Substitutions in a nanobody designed against UPF0311 protein F9K19_16330

The target is UPF0311 protein F9K19_16330 from Alphaproteobacteria.

Target sequence: MTPHLELVATLSVEIDQPYVVGEIGTGLREMIPIRGGRVGGPLISGRVLPGGADWCLTRADGGIEIWARYTIETHDGVLVSVLNPGVARQDGSGDFVGRTTPQFEVAPGPYAWLREHVFVGTLKTNAAGTDVALSFFRVD

Starting nanobody, numbered sequentially along the chain: DVQLQESGGGLVQAGGSLRLSCAASGSILSLRQVGWWRQAPGKEREFVARIYGGEFTILADSVKGRFTISIDSAENTLALQMNRLKPEDTAVYYCFAYNKSSYWGQGTQVTVSS

Structure prediction before any mutation:
């Protein structure tokens, strides 16, 4: 059985200047604040709330371990907690490109299906470095 | 907006050394990342070396033990010391900085003759 991907949402996540924790023995730890953002459907739409961050780790081999935590407010007012771990690397244009495995927490209701599926994601920074473009997919 | 200008490229015989330098329009130590990439004819641009936060250094496997990256804070320059050069190191070398956006220099040619 070959898995298929269903587009769940596209996101534009607004980021701020990183705070640098420094070399922690396994790589360079940074915390990149999330100021907000937008979530376009088709299955979830709304906004990204401020107060999240990516606690990324840059390894000595140049790979980046992503660990982003934030909250989505849907257009109809439901809060969805997101943990988005993954890996990224800087390409030859200088953009960060990555793949993720987002995880969701939500109360019972119209978005409860988020608790019953496996998801994957893609990310890329924009040319201006102010936003991270993501797409979330449900594995079917 | 960060402007970067490389210098120090040229022709050198295999086994020789070159030192590349990169001047920045603003403080190099205030940049999240500075580094060097290179592009050989017919190939994609590839990573050579970088420094995060002025302290955390990463070198590509192909240059480890031969190249050293450093910041001269007094001169506000990024340097790449290239030793034991090989013909396969022939490329245009680009100074690179990242601080929310990517900034590239114009490139300096390094040619290593056998």
């Amino acid at each position: 059985m070959t898995p298929h991907l269903e587009l769940v949402a596209t996101l534009s996540v607004e980021i701020d200047q990183p705070y640098v924790v420094g070399e922690i023995g396994t790589g360079l730890r940074e915390m990149i604040p999330i100021r907000g953002g937008r979530v376009g459907g088709p299955l979830i739409s709304g906004r990204v709330l401020p107060g999240g961050a990516d606690w990324c780790l840059t390894r000595a081999d140049g790979g980046i371990e992503i660990w982003a935590r934030y909250t989505i407010e849907t257009h109809d007012g439901v809060l969805v907690s997101v943990l988005n771990p993954g890996v990224a690397r800087q390409d030859g244009s200088g953009d960060f490109v990555g793949r993720t495995t987002p995880q969701f927490e939500v109360a019972p209701g119209p978005y409860a299906w988020l608790r019953e599926h496996v998801f994957v994601g893609t990310l890329k920074t924009n040319a201006a470095g102010t936003d991270v473009a993501l797409s979330f997919f449900r594995v079917d | 907006d960060v402007q970067l200008q490389e210098s120090g490229g040229g022709l050198v015989q295999a086994g020789g050394s070159l030192r590349l330098s990169c001047a920045a329009s603003g403080s190099i130590l205030s940049l999240r990342q500075v580094g060097w990439w290179r592009q050989a004819p017919g190939k994609e641009r590839e990573f050579v070396a970088r420094i995060y936060g002025g302290e955390f250094t990463i070198l590509a496997d192909s240059v480890k033990g031969r190249f050293t990256i450093s910041i001269d804070s007094a001169e506000n320059t990024l340097a790449l010391q290239m030793n034991r050069l090989k013909p396969e190191d022939t490329a245009v070398y680009y100074c690179f900085a990242y601080n929310k956006s990517s900034y590239w220099g114009q490139g300096t040619q390094v040619t290593v003759s056998s």

All structures and binding effects described here are computed, not measured.

Round 1. F56Y adds a hydroxyl to a CDR2 ring that lies against target E23, G27, L28, T58 and R59. The substitution is computed to be unfavorable. The variant cannot be placed reliably on the target, so the cause is uncertain, but the site may have no room or partner for a polar tip.

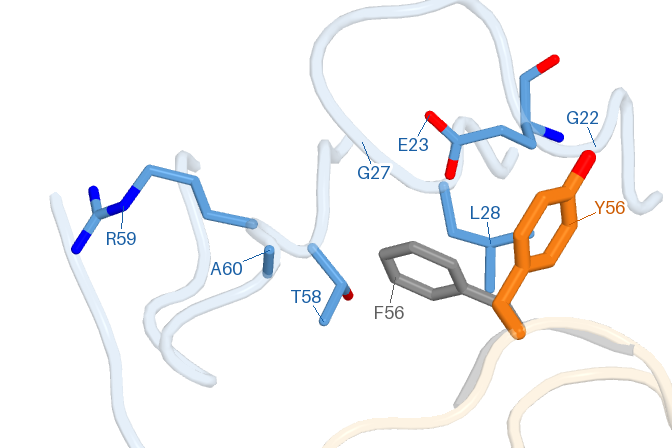
F56Y is overlaid on the parent's pose near target E23, L28 and T58, with the old side chain gray, the new one orange and target residues blue. Here and below, any dashes link polar atoms that lie close in one sampled model; a bond that most other predictions lack is treated as absent in the text.

Round 2. K100N replaces a CDR3 lysine that touches target G129 and shares a backbone hydrogen bond with it. Computed binding is essentially unchanged, and the parent stays. Asparagine keeps those contacts and adds a hydrogen bond to target Q17. Main-chain bonding needs no particular side chain, which may explain the tolerance.

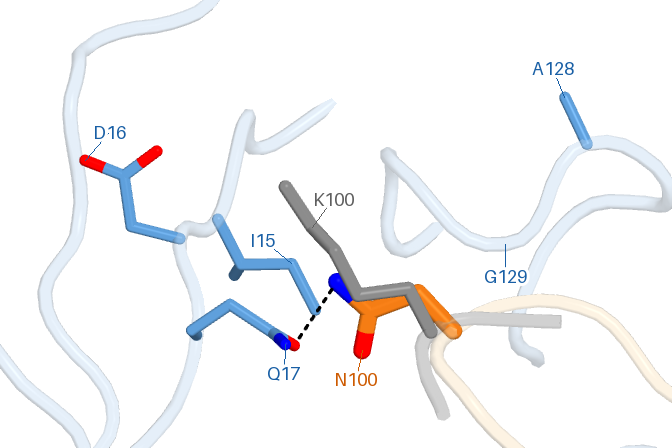
K100N is shown with target Q17 and G129.

Round 3. R32L and S102T are made together. In CDR1, R32 rests on target P18 and forms a salt bridge with target E30, while S102 in CDR3 hydrogen-bonds to the backbone of target G94. The variant ranks lower. Its pose is uncertain, and although leucine cannot pair with a carboxylate, this round cannot separate the two effects.

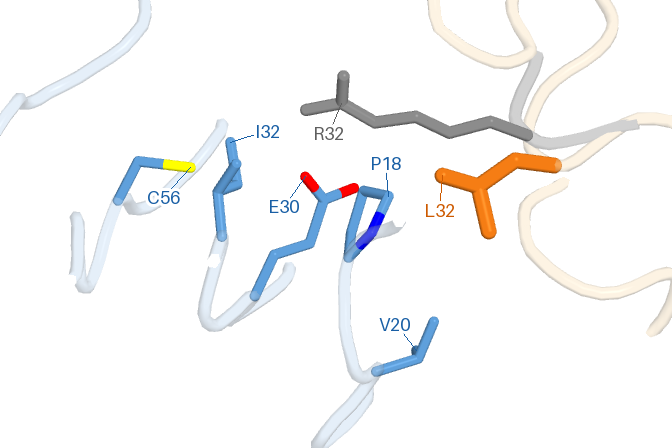
R32L is shown with target P18, V20 and E30.

Round 4. S102T alone adds a methyl group to the serine that bonds to target G94. Computed binding goes down, and no dependable pose emerges. Branching may fit poorly so close to the target backbone. This substitution could account for the loss in round 3, leaving the effect of R32L unknown.

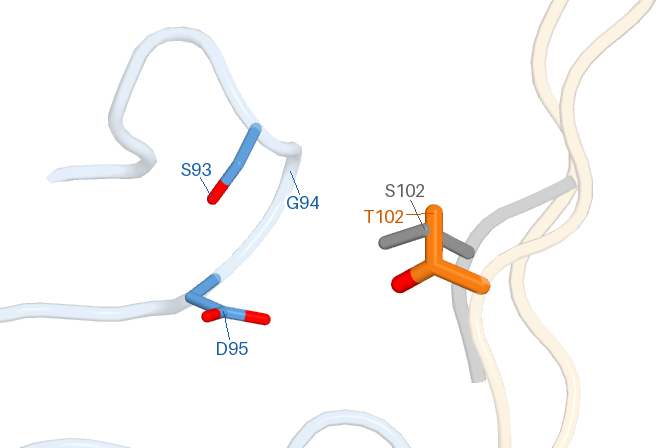
S102T is shown with target S93, G94 and D95.

Round 5. R32H exchanges the arginine that meets target P18 and E30 for histidine. This variant ranks higher and becomes the parent. H32 still lies on P18 and now hydrogen-bonds to E30, while binder I58 loses touch with target A60. A compact ring may suit the proline surface while still offering the glutamate a polar partner.

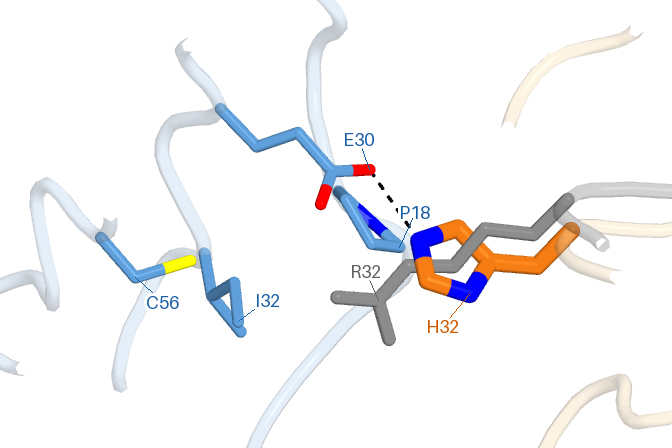
R32H is shown with target P18 and E30.

Round 6. S101G removes a CDR3 side chain at a position that hydrogen-bonds to the backbone of target A128. The change is computed to be favorable and is carried forward. G101 bonds to A128 through its own backbone, although the bond between binder K100 and target G129 disappears. Glycine's flexibility may let the two loops settle together more easily.

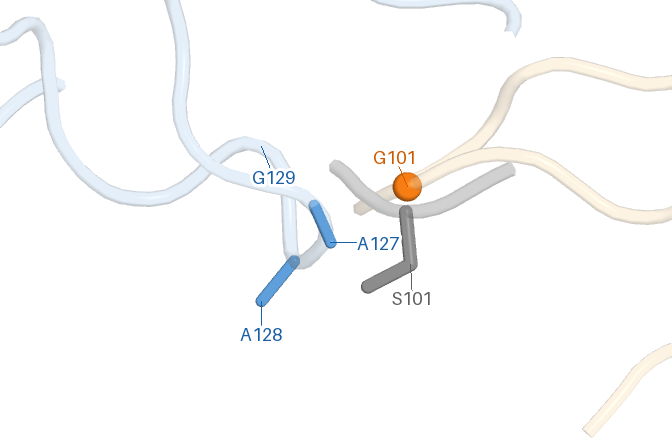
S101G is shown with target A127, A128 and G129.

Round 7. Y98T and G101L alter the CDR3 tyrosine lying on target F96 and the glycine bonded to target A128. Computed binding drops sharply. With no trustworthy pose, either the lost aromatic contact or crowding by leucine could be responsible.

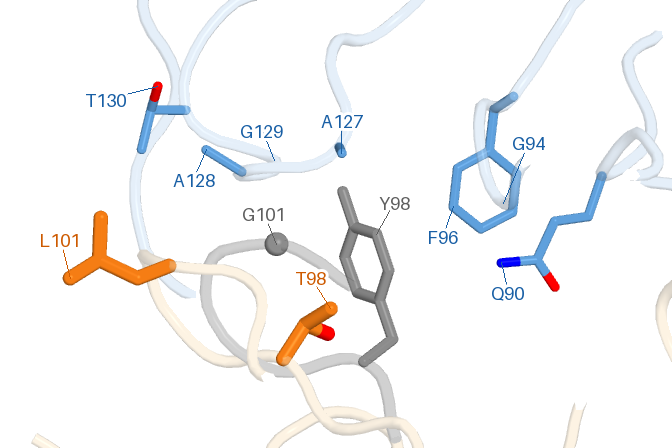
Y98T and G101L are shown with target F96, A128 and G129.

Round 8. Y98I replaces the ring against target F96, and S102R replaces the serine bonded to target G94. The pair ranks much lower. I98 still touches target F96, and R102 gains a salt bridge to target D95 and hydrogen bonds to target T125, N126 and A127. However, binder Q33, Y52 and I58 lose contacts with target Q90, T58 and G62, respectively, suggesting that the nanobody shifts at a cost elsewhere.

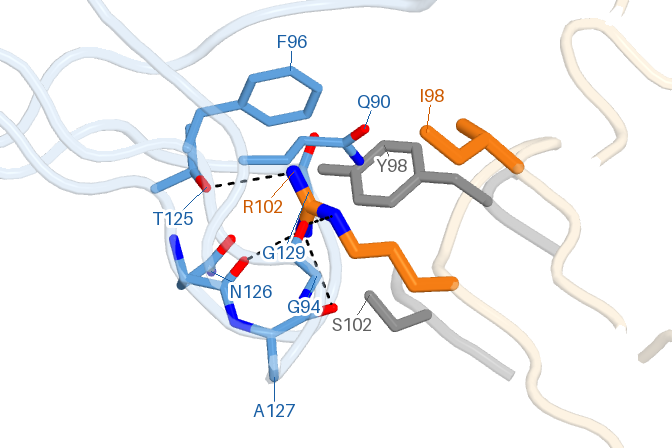
Y98I and S102R are shown with target G94, F96, T125 and A127.

Round 9. F56I and S102N change the ring spanning target E23, G27, L28, T58 and R59 and the serine at target G94. Together they are computed to be strongly unfavorable. N102 hydrogen-bonds to target S93, D95 and A127, but I56 reaches only L28. The reduced CDR2 coverage plausibly contributes, though neither substitution is tested alone.

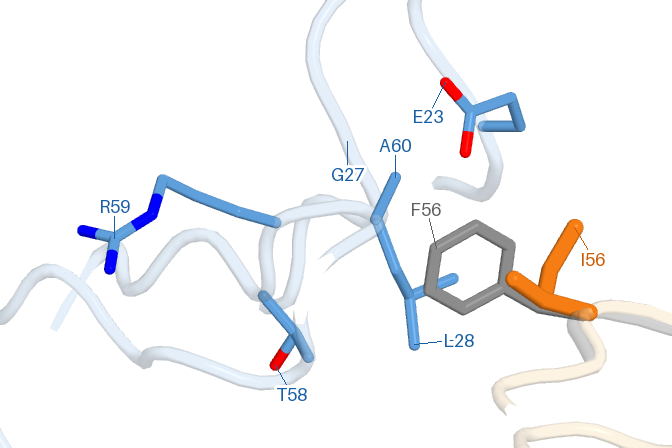
F56I is shown with target E23, L28, T58 and R59.

Round 10. F96S and Y98S remove two CDR3 rings: binder F96 covers target Q90 and G94, and binder Y98 meets target F96. The variant ranks far below the parent. No reliable complex is predicted, probably because serines are too small and polar to replace this packing surface.

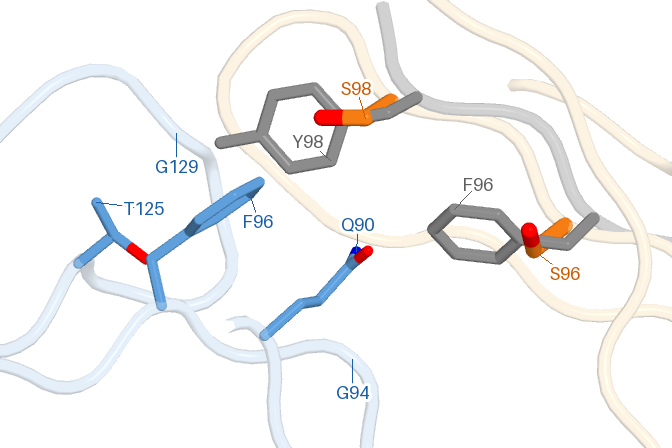
F96S and Y98S are shown with target Q90, G94 and F96.

Round 11. R50H changes a CDR2 arginine that grazes target G62 and Q90, and K100R changes a lysine that now rests on target Q17. Computed binding goes up, and both enter the parent. H50 just brushes Q90, and R100 stays on Q17. These contacts do not explain the gain, which cannot be assigned to either substitution.

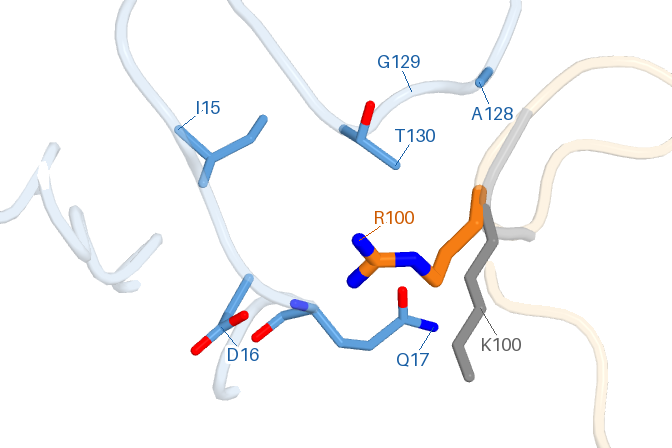
K100R is shown with target D16 and Q17.

Round 12. F56Q puts an amide in place of the ring, which in this parent contacts target E23, G27 and L28. The variant ranks lower. Q56 touches target G22 and L28 and hydrogen-bonds to the E23 backbone, while binder I58 picks up target T58. These additions apparently do not make up for a flat, nonpolar face.

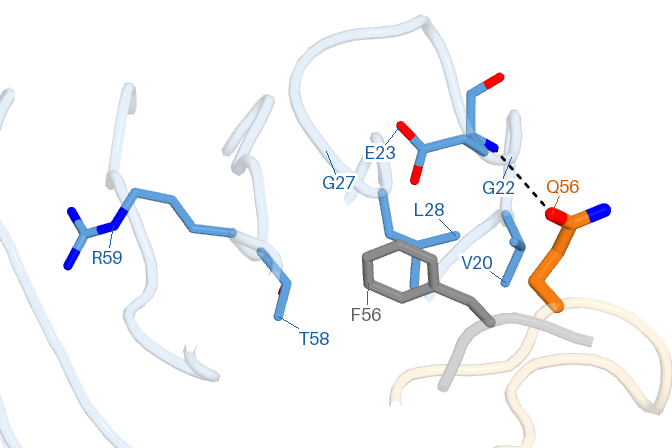
F56Q is shown with target G22, E23 and L28.

Round 13. F56R replaces the same ring on target E23, G27 and L28, while N99E replaces a CDR3 asparagine hydrogen-bonded to target Q17. Computed binding falls steeply. R56 forms a salt bridge with E23 and reaches target A60 but leaves L28. E99 has no stable contact, and framework R45 loses its bond to target G92. Any of these losses may outweigh the new charge pair.

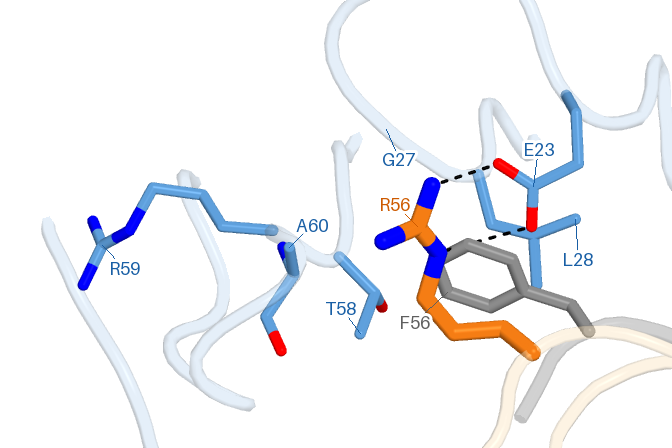
F56R is shown with target E23, L28 and A60.

Round 14. Y98D and R100Y alter the residues resting on target F96 and Q17, respectively. The combination is computed to be highly unfavorable. Y100 hydrogen-bonds to Q17 and extends to target P18, whereas D98 bonds to target Q90 and abandons target F96. Trading an aromatic contact for a carboxylate is a likely cost, but R100Y may also contribute.

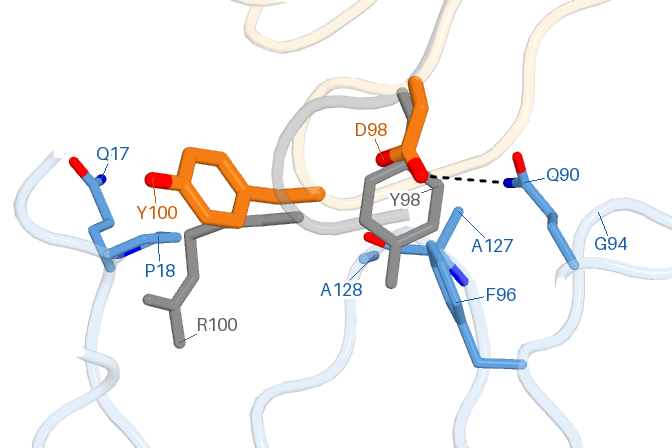
Y98D and R100Y are shown with target Q17, P18, Q90 and F96.

Round 15. F56N replaces the ring on target E23, G27 and L28, and S102R replaces a serine that now only skims target S93, G94 and A127. This pair ranks far lower. N56 retains just L28, while R102 bonds to the S93 and A127 backbones and forms a salt bridge with target D95. As in round 8, the arginine's extra contacts seem unable to rescue a variant missing an aromatic side chain, and they may carry their own cost.

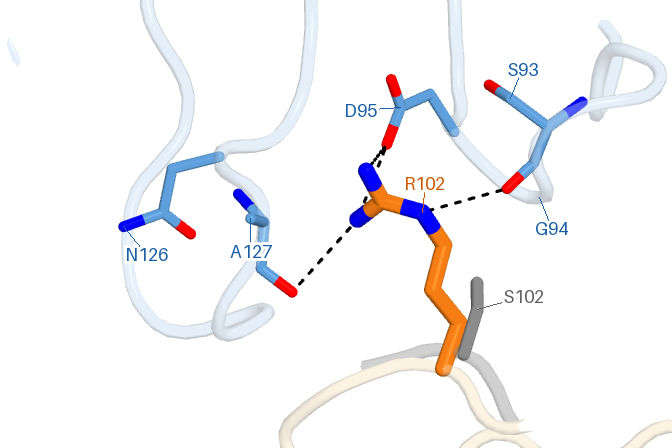
S102R is shown with target S93, D95 and A127.

Round 16. Y52I and G53A change adjacent CDR2 residues: a tyrosine against target L28 and T58, and a glycine with no lasting contact. The variant ranks higher and is the new parent. I52 keeps the tyrosine's partners, and A53 meets target V20. Binder F56 also regains target R59 and reaches A60, and framework F47 touches target D61. The pair may seat CDR2 more closely on the nonpolar patch, though their separate contributions are unknown.

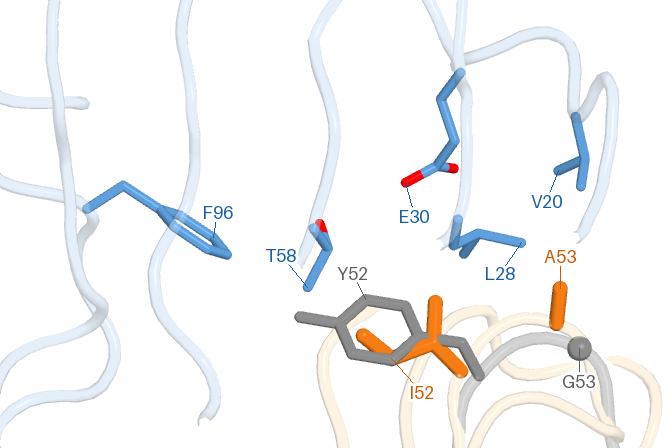
Y52I and G53A are shown with target V20, L28 and T58.

Round 17. F96N replaces the binder ring covering target Q90 and G94. Computed binding goes down. N96 scarcely reaches Q90, and although binder S102 regains its bond to G94, binder L59 loses a backbone bond to target A60 and binder W104 leaves target G92. The ring's bulk probably helps hold the wider interface in position.

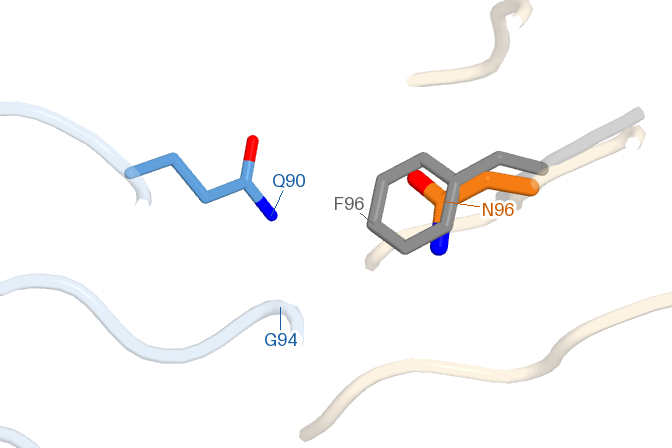
F96N is shown with target Q90 and G94.

Round 18. F56E replaces the ring spread over target E23, G27, L28 and T58 through A60. R100D replaces an arginine that now forms a salt bridge with target D16 and rests on Q17. The result is computed to be very unfavorable. The pose is unresolved, but repulsion is plausible because each new carboxylate would face an acidic target residue, E23 or D16.

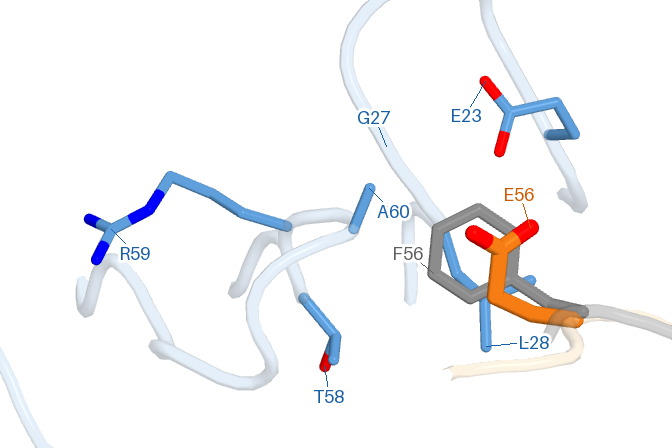
F56E is shown with target E23, L28, T58 and R59.

The best design is the round 16 variant, which carries R32H, R50H, Y52I, G53A, K100R and S101G. It ranks far above the starting nanobody and has a confidently predicted interface.

Final sequence: DVQLQESGGGLVQAGGSLRLSCAASGSILSLHQVGWWRQAPGKEREFVAHIIAGEFTILADSVKGRFTISIDSAENTLALQMNRLKPEDTAVYYCFAYNRGSYWGQGTQVTVSS

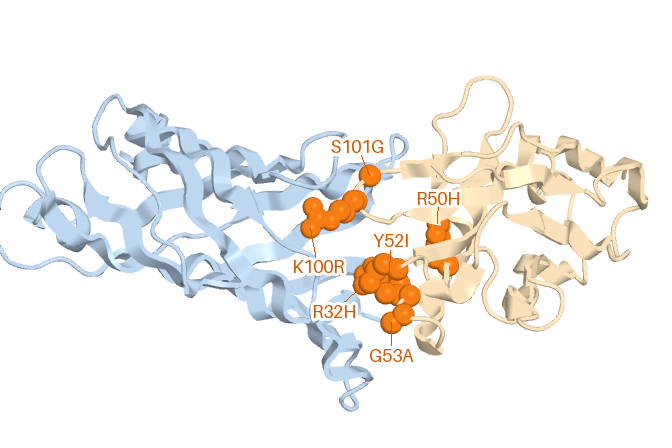
The final complex is shown with the target pale blue, the binder pale orange and the side chains that differ from the start as orange spheres.

The predictions favor nonpolar packing from CDR2, with phenylalanine at binder position 56 over target E23, G27, L28 and T58 through A60, and the I52/A53 pair against target L28, T58 and V20. In CDR3, they favor F96 over target Q90 and G94 and Y98 against target F96, although position 98 is only varied alongside other substitutions. Histidine at 32 suits target P18 and E30, glycine at 101 suits the backbone at target A128, and serine is the best residue tried at 102. Position 100 tolerates lysine or asparagine, and the arginine adopted with H50 pairs with target D16 in the final model. Binder Q33, W37, R45, F47, I58, L59 and W104 also support the modelled interface but are untested.

The predictions argue against replacing the rings at 56, 96 and 98, enlarging residue 102, or placing acidic groups near target D16 and E23. On this target, added hydrogen bonds and salt bridges do not improve computed binding when they come with the loss of those rings.